Tuning a nanobody against aspartate 1-decarboxylase

Aspartate 1-decarboxylase is a bacterial enzyme that makes beta-alanine, a building block of vitamin B5. The site in question spans its strand and loop residues from T14 to S27 and from I60 to Y72, along with V81, G111 and R113.

Target sequence: MLRAFLRSKIHRATVTHVDVEYEGSLSLDEDLMTAAGLWPFERIDVWNVSNGERFSTYIIRGEKGSRQVGVYGAAGRKVKVGDIIIIAAYAYLEDDEVEFFTPKIVLMEEGNRIGRVK

Starting nanobody: QVQLVESGGGLVQPRGSLRLSCAASGFDRAALMSSWYRQAPGKEREMVSTISSDGGFINYSDSVKGRFTISRDNAKNTVYLHMNSLKPEDTAVYYCNAWQGGESPWGQGTQVTVSS

The two are predicted to dock like this:
């Protein structure tokens, strides 16, 4: 039986730019993707701490070191620049994979600096 | 075709100041996010400062915070880096970068040299 488990979470990132006119997606600084173990085009869920909205989208790679967290397309209607968001990705695990599975958690610092990774 | 042209680099004494400019052309509208990076010889390119198109997100690397200021003039499609209290460690080629939703064009760079 496959069950969905949290695989990765970026906790309290700041939205850096929004454009509803570009193709729908969310761009992440490549350094942040590496820290969180996230890949281009991977599905993510986003929880907006600032306004309570939730949505799903996919990742596109942003410039390394830019500290960007950009939101595009229809998802842009659910955020504004400066909003604090949580980004979550899930894995489907078999029962025998659950016991030793640990999600990767990235705690963000001011200005989208990467803080503790656990 | 988008082009970015940096200018304003040069030789400056320690504690001096410079203003770098990044002029953009060929954009239908302002870049969503613009950044300054620098690369010293033998080092990796590093982010110096970044600014969103509406100015709502501005950030600096720890090494320049308090000394450098990023700003933009959307009417001129130009991004600036005001550099104060310059140190020999700030010597590098400075590049501007623009993000346009999956595209990330770069300028050619401008040399900043702070005498030791």
């Amino acid at each position: 039986m496959l069950r969905a488990f949290l695989r990765s979470k970026i906790h309290r990132a700041t939205v850096t730019h929004v454009d509803v006119e570009y193709e729908g997606s969310l761009s992440l600084d490549e350094d942040l993707m590496t820290a969180a173990g996230l890949w281009p085009f991977e599905r993510i869920d986003v929880w907006n701490v600032s306004n309570g909205e939730r949505f799903s989208t996919y990742i596109i790679r942003g410039e390394k070191g830019s500290r960007q967290v950009g939101v595009y397309g229809a998802a842009g209607r659910k955020v504004k620049v400066g909003d604090i968001i949580i980004i979550a990705a899930y894995a489907y695990l078999e029962d025998d994979e659950v016991e030793f599975f640990t999600p990767k958690i990235v705690l963000m610092e001011e200005g989208n600096r990467i803080g503790r990774v656990k | 075709q988008v082009q970015l042209v940096e200018s304003g680099g040069g030789l400056v004494q320690p504690r001096g100041s410079l203003r770098l400019s990044c002029a953009a052309s060929g954009f239908d509208r302002a870049a969503l996010m613009s950044s300054w990076y620098r690369q010293a010889p033998g080092k990796e390119r590093e982010m110096v400062s970044t600014i969103s198109s509406d100015g709502g997100f501005i950030n600096y690397s720890d090494s320049v915070k308090g000394r450098f200021t990023i700003s933009r003039d959307n009417a001129k499609n130009t991004v600036y880096l005001h550099m104060n209290s310059l140190k020999p460690e700030d010597t590098a080629v400075y590049y501007c970068n623009a993000w346009q939703g999956g595209e990330s064009p770069w300028g050619q760079g401008t040399q900043v040299t702070v005498s030791s």

All structures and outcomes here were computed, and none was measured. Residues are numbered sequentially along each chain, without an antibody numbering scheme. Every mutation was made in the nanobody, each time on the best design so far.

The first trial was T50->S in CDR2, where threonine only grazed target S66. The modelled association seemed to deteriorate. Serine formed a hydrogen bond to that residue's backbone, but binder N59 left target G111 and binder W99 lost its hydrogen bond to target Q68. The local gain may not have covered these losses.

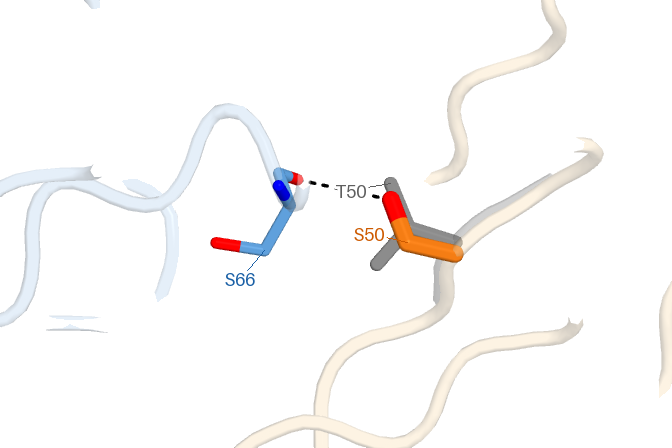
T50->S beside target S66, with the old side chain in gray, the new one in orange and target residues in blue. Throughout, dashed lines are the polar contacts of just the one model drawn; the text follows the consensus of the predictions, so the two can differ.

F57->Y changed a CDR2 ring that lay against target T14, T16 and G111. The predicted interaction lost much of its strength, and no reliable complex emerged. Tyrosine adds only a hydroxyl, so this spot may lack room for it, or a partner to make up for the water it must shed.

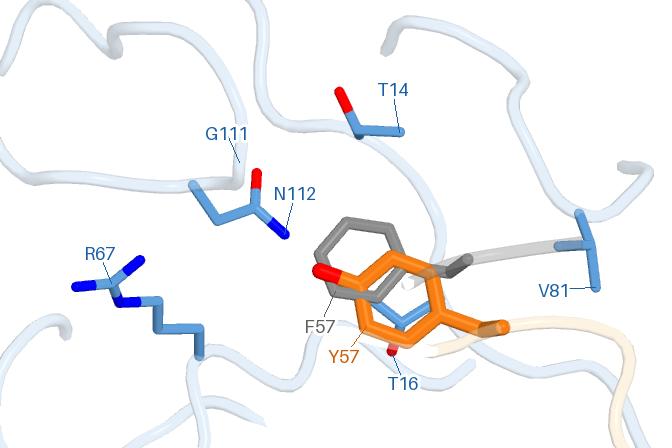
F57->Y near target T14, T16, V81 and G111.

Next came M33->L + G101->P. In CDR1, M33 rested on target T16, H17 and Q68, while G101 in CDR3 just brushed target Y22 and Y72. Predicted binding was enhanced, and both mutations were kept. Leucine held on to H17 and Q68, and proline settled against target Y22, I60 and Y72, although binder W99 lost hydrogen bonds to Q68 and Y72. Proline plausibly filled a hydrophobic patch and stiffened the loop, but its share cannot be separated from leucine's.

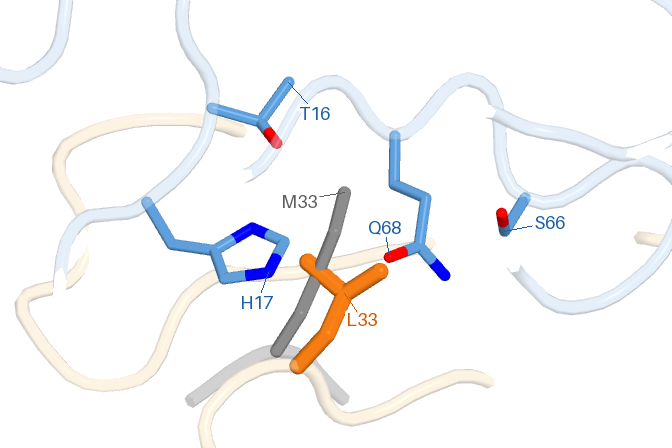
M33->L among target T16, H17, S66 and Q68.

G102->R altered a CDR3 position with no lasting contact. The modelled variant was seemingly no different as a binder, and was not kept. Arginine leaned on target Y22, hydrogen-bonded to it and formed a salt bridge with target E23. Such bonds may earn little when they compete with water and pin down a flexible side chain.

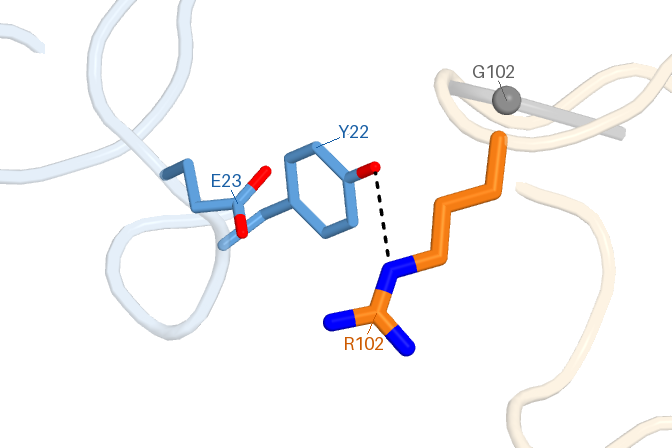
G102->R beside target Y22 and E23.

S52->I + F57->Y changed a CDR2 serine that skimmed target T16 and H17, along with the ring resting on target T16 and G111. I read the prediction as a large loss for binding. The variant found no dependable placement. Tyrosine had done the same alone, so this said little about isoleucine.

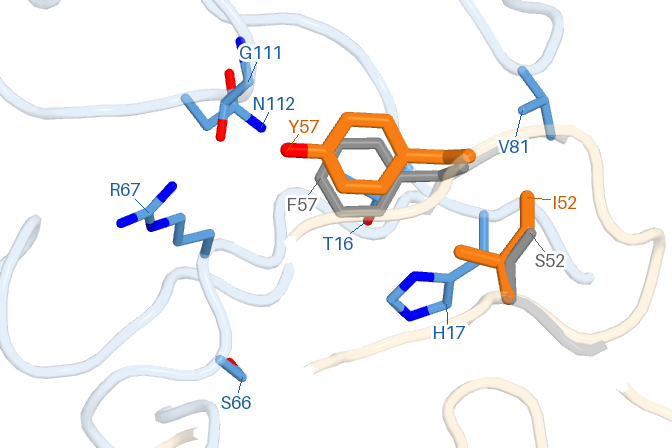
S52->I + F57->Y laid onto the earlier design's pose, near target T16, H17 and G111.

G56->D + G102->A replaced a CDR2 glycine at the fringe of target V81 and the CDR3 glycine with no regular partner. Carrying these, the binder was predicted to be about as strong as the best design so far, which stayed in place. Aspartate remained marginal to V81 and alanine found no partner, suggesting that both positions had room to spare.

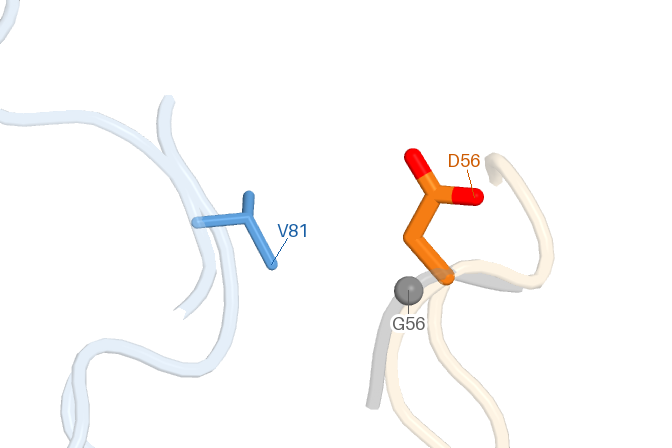
G56->D beside target V81.

In R29->Y + N59->R, the CDR1 arginine had lain against target Y22, and the CDR2 asparagine had hydrogen-bonded to target R67 and the backbone of target G111. The modelled association seemed to deteriorate sharply, leaving no trustworthy pose. Placing arginine beside R67 could cause repulsion, though the change at 29 might also have been responsible.

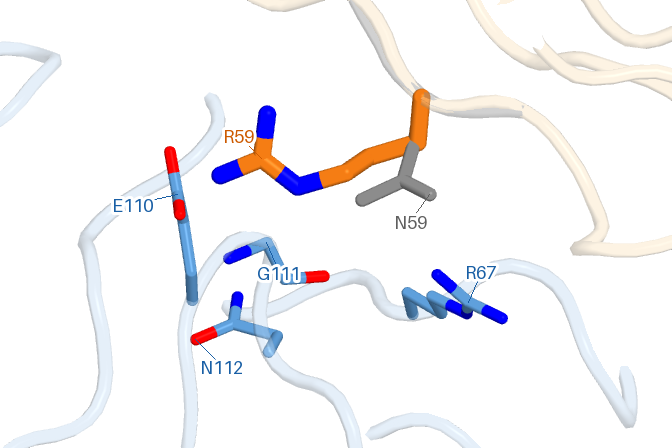
N59->R laid onto the earlier design's pose, near target R67, E110 and G111.

F57->P + S104->T replaced the ring on target T16 and G111 and a CDR3 serine hydrogen-bonded to target E63. The predicted interaction was far weaker than that of the best design so far. Proline reached only T16, and threonine hardly met E63. Binder T50 moved against target S66, but binder N59 lost its hydrogen bonds to target R67 and G111. Removing the ring may have unsettled its CDR2 neighbors.

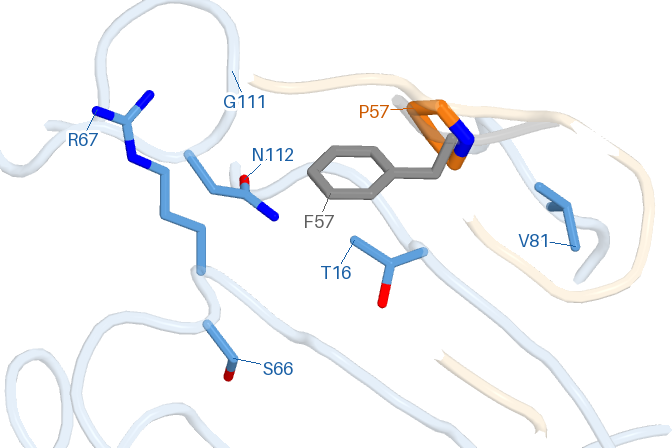
F57->P near target T16, R67 and G111.

L32->Q + F57->M changed a CDR1 leucine lying across target H17, D19 and Y72, plus the phenylalanine on target T16 and G111. Predicted binding was greatly reduced. Glutamine kept H17 and hydrogen-bonded to the backbone of target V18, methionine retained the ring's partners, and binder P101 slipped off target I60. These modest shifts do not readily explain so large a drop.

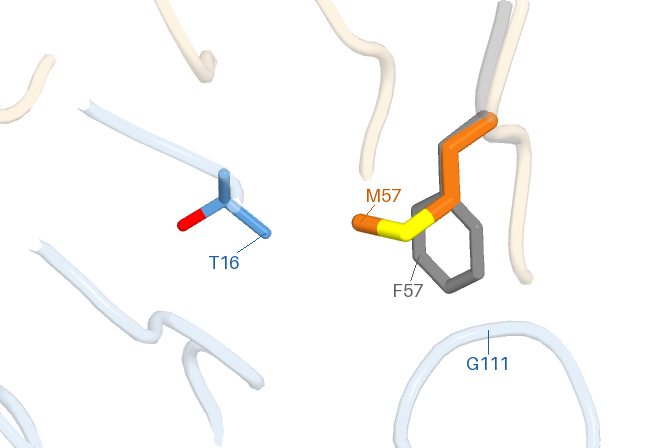
F57->M beside target T16 and G111, with the old binder laid onto the new pose.

R29->S + S104->G shortened the side chains that rested on target Y22 and bonded to target E63. The modelled variant was seemingly a much weaker binder. Neither replacement held a contact. Binder L32 and L33 came off target H17, L32 also left target D19, and binder S34 and S52 moved in against H17 and target T16, respectively. CDR1 appeared to have shifted, perhaps because R29 had helped position it.

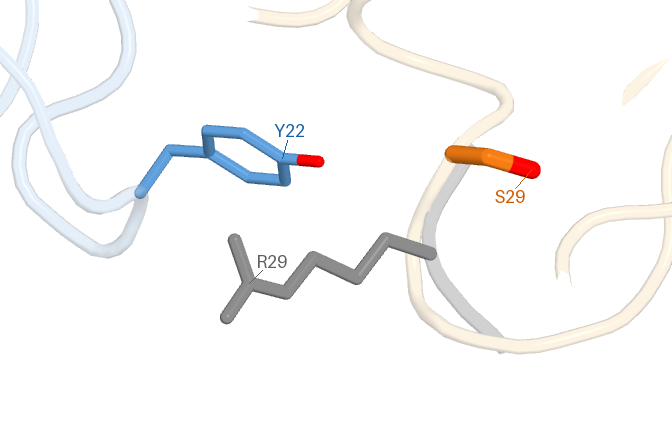
R29->S beside target Y22.

R29->Y + P101->L again changed the arginine on target Y22, now with the proline seated on target Y22, I60 and Y72. As I see it, the computed result was a heavy loss for binding. No convincing complex formed. Leucine may have been too bulky or left CDR3 too loose, but Y29 had also featured in an earlier steep drop.

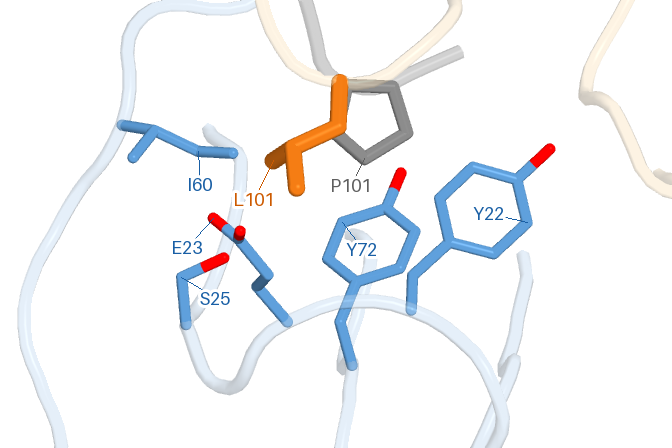
P101->L among target Y22, I60 and Y72.

T50->D + P101->F altered the threonine that grazed target S66 and the proline on target Y22, I60 and Y72. With these, the binder was expected to be far weaker than the best design so far, and its placement was uncertain. A charge tucked against the target could be costly, as could a large ring in proline's space.

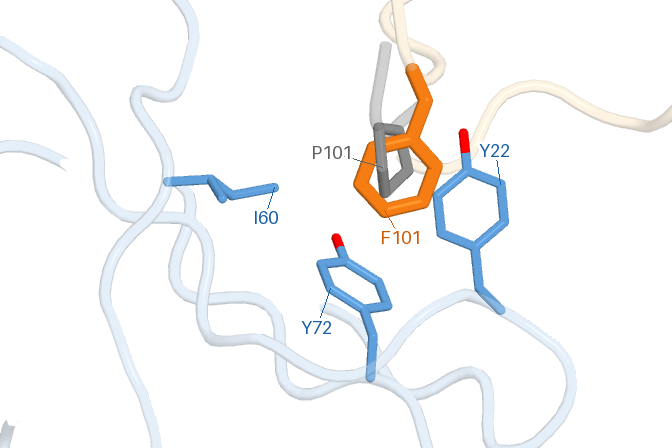
P101->F among target Y22, I60 and Y72.

L32->N + G56->S changed the leucine on target H17, D19 and Y72 and the glycine at the edge of target V81. The modelled association seemed to improve, and both mutations were carried forward. Asparagine gave up Y72 but stayed against H17 and hydrogen-bonded to D19, while serine remained peripheral. A short amide suits an acidic neighbor better than leucine does, making N32 the likelier contributor, though it was never tested alone.

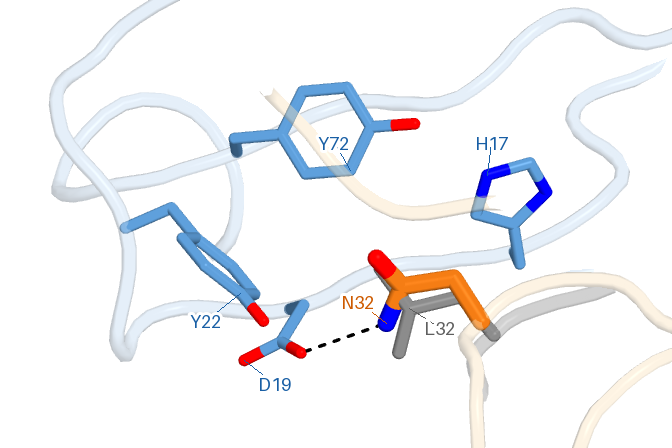
L32->N among target H17, D19, Y22 and Y72.

S52->N replaced the serine that skimmed target T16 and H17. The predicted interaction gained strength, and this became the best design so far. Asparagine hydrogen-bonded to the backbone of T16, probably because it had the reach that serine lacked. Nearby, binder N59 settled against target G111 and lost its bond to target R67, while binder R29 drew away from target E21.

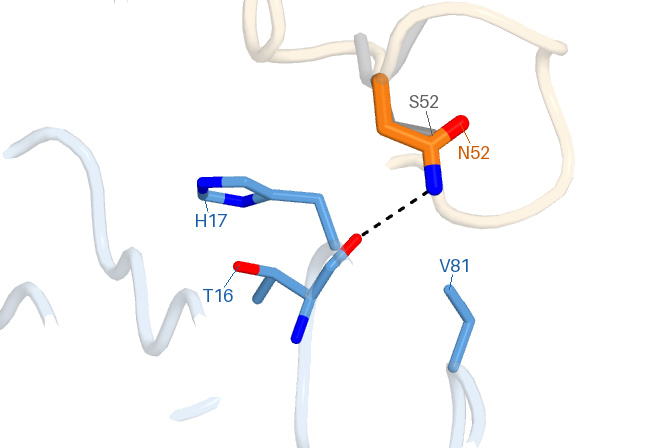
S52->N near target T16, H17 and V81.

F57->T + S104->N changed the ring, which now lay on target T14, T16 and V81, and the serine bonded to target E63. Predicted binding was severely reduced, with no reliable pose. Threonine probably could not cover the same surface as phenylalanine, though asparagine may have added to the loss.

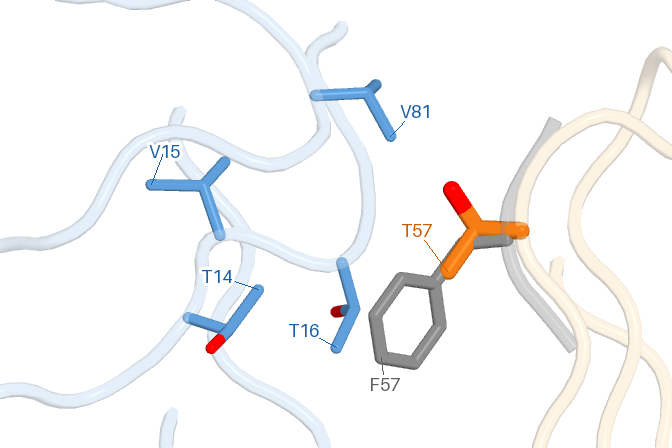
F57->T laid onto the earlier design's pose, near target T14, T16 and V81.

L33->P + T50->V replaced the leucine against target H17 and Q68 and the threonine just short of target S66. The modelled variant was seemingly a far weaker binder and could not be placed with confidence. Proline may have distorted the backbone at the end of CDR1, and valine removed a hydroxyl, but their effects could not be told apart.

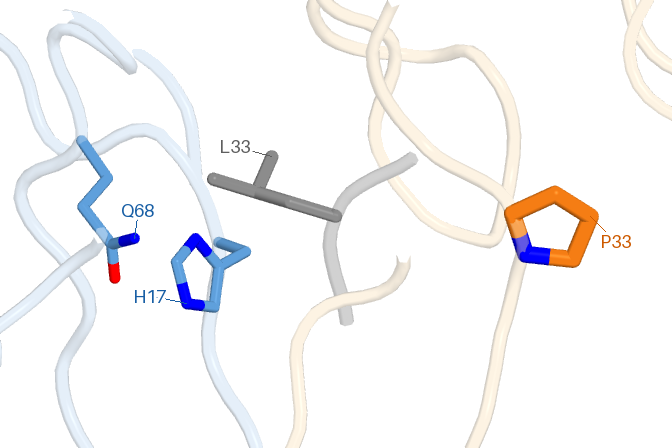
L33->P laid onto the earlier design's pose, beside target H17 and Q68.

N52->R swapped out the asparagine bonded to the backbone of target T16. I take the prediction as a major loss for binding. No credible complex remained. A space that accepted serine and favored asparagine was probably too tight for a long, charged side chain.

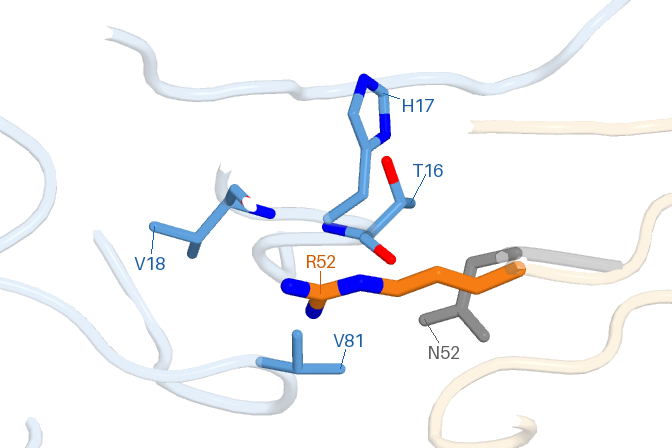
N52->R laid onto the earlier design's pose, near target T16, H17 and V81.

P101->V + S104->Y changed the proline on target Y22, I60 and Y72 and the serine bonded to target E63. Carrying these, the binder was predicted to be much weaker than the best design so far. Valine missed I60, tyrosine only brushed E63, and binder N32 no longer lay against target D19. New contacts from binder Y37, F57 and N59 apparently did not compensate. Valine may have lacked proline's shape and rigidity, or tyrosine may have fitted poorly.

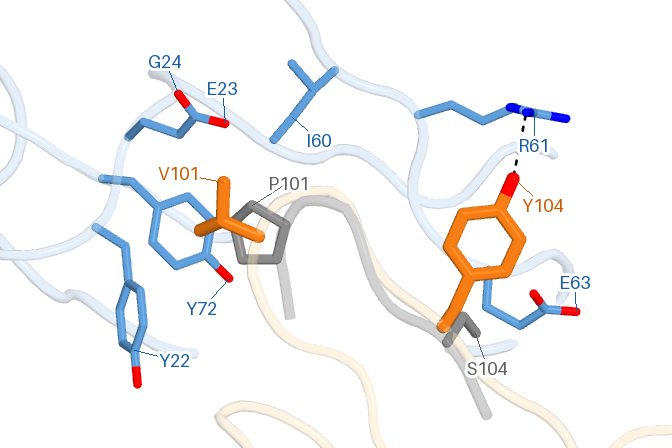
P101->V + S104->Y near target Y22, I60, E63 and Y72.

S104->R changed that serine alone, again starting from its hydrogen bond to target E63. The modelled association seemed to hold, and the mutation was not kept. Arginine lost the bond and lightly touched target I60 and R61, while binder Y37 moved against E63 and binder N59 against target R67. The serine's bond therefore looked dispensable, a reason not to blame its loss for the earlier drops.

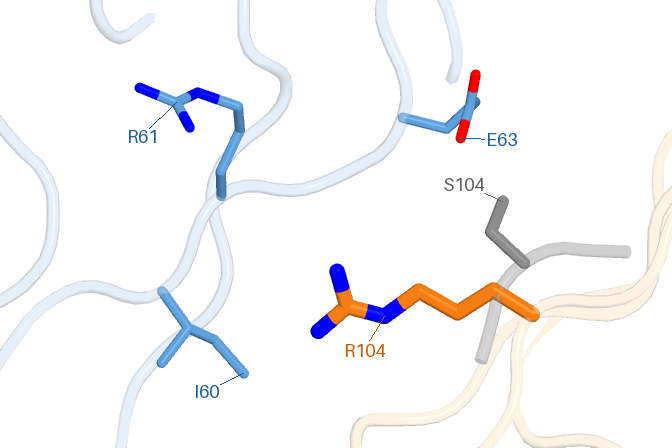
S104->R near target I60, R61 and E63.

The best design overall carried L32->N + M33->L + S52->N + G56->S + G101->P. It was predicted to bind far better than the starting nanobody, with a confidently modelled interface.

Final nanobody: QVQLVESGGGLVQPRGSLRLSCAASGFDRAANLSSWYRQAPGKEREMVSTINSDGSFINYSDSVKGRFTISRDNAKNTVYLHMNSLKPEDTAVYYCNAWQPGESPWGQGTQVTVSS

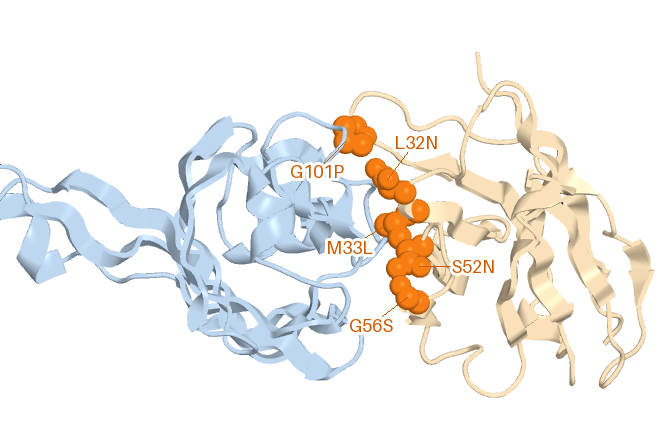
The whole final complex, with the target in pale blue, the binder in pale orange and side chains that differ from the start as orange spheres.

Along the target's T14 to D19 stretch, the predictions favor short amides beside hydrophobic side chains. Binder N52 bonded to the T16 backbone and N32 to D19, which also formed a salt bridge with binder R29. Binder L33 lay against target H17 and Q68, and F57 covered target T14, T16 and V81. On the target's Y22, I60 and Y72 patch, the predictions favor a compact proline at binder position 101, with W99 spread alongside.

The rest of the modelled interface came largely from the nanobody's framework and was never varied. Binder Y37 bonded to the backbone of target K64 and S66, M47 rested on target G65 and R67, D62 paired with target R113, and W106 lay against target E63.

The predictions argue most directly against tyrosine at binder position 57, arginine at 52 and, less strongly, serine at 50. Every other replacement of F57, and every replacement of R29, L33, N59 or P101, also fared badly, though always alongside another mutation. Positions 56, 102 and 104 tolerated some changes, but adding charge there brought no predicted gain. What the predictions favor is close-fitting hydrophobic contact and short polar side chains that reach a partner without displacing their neighbors.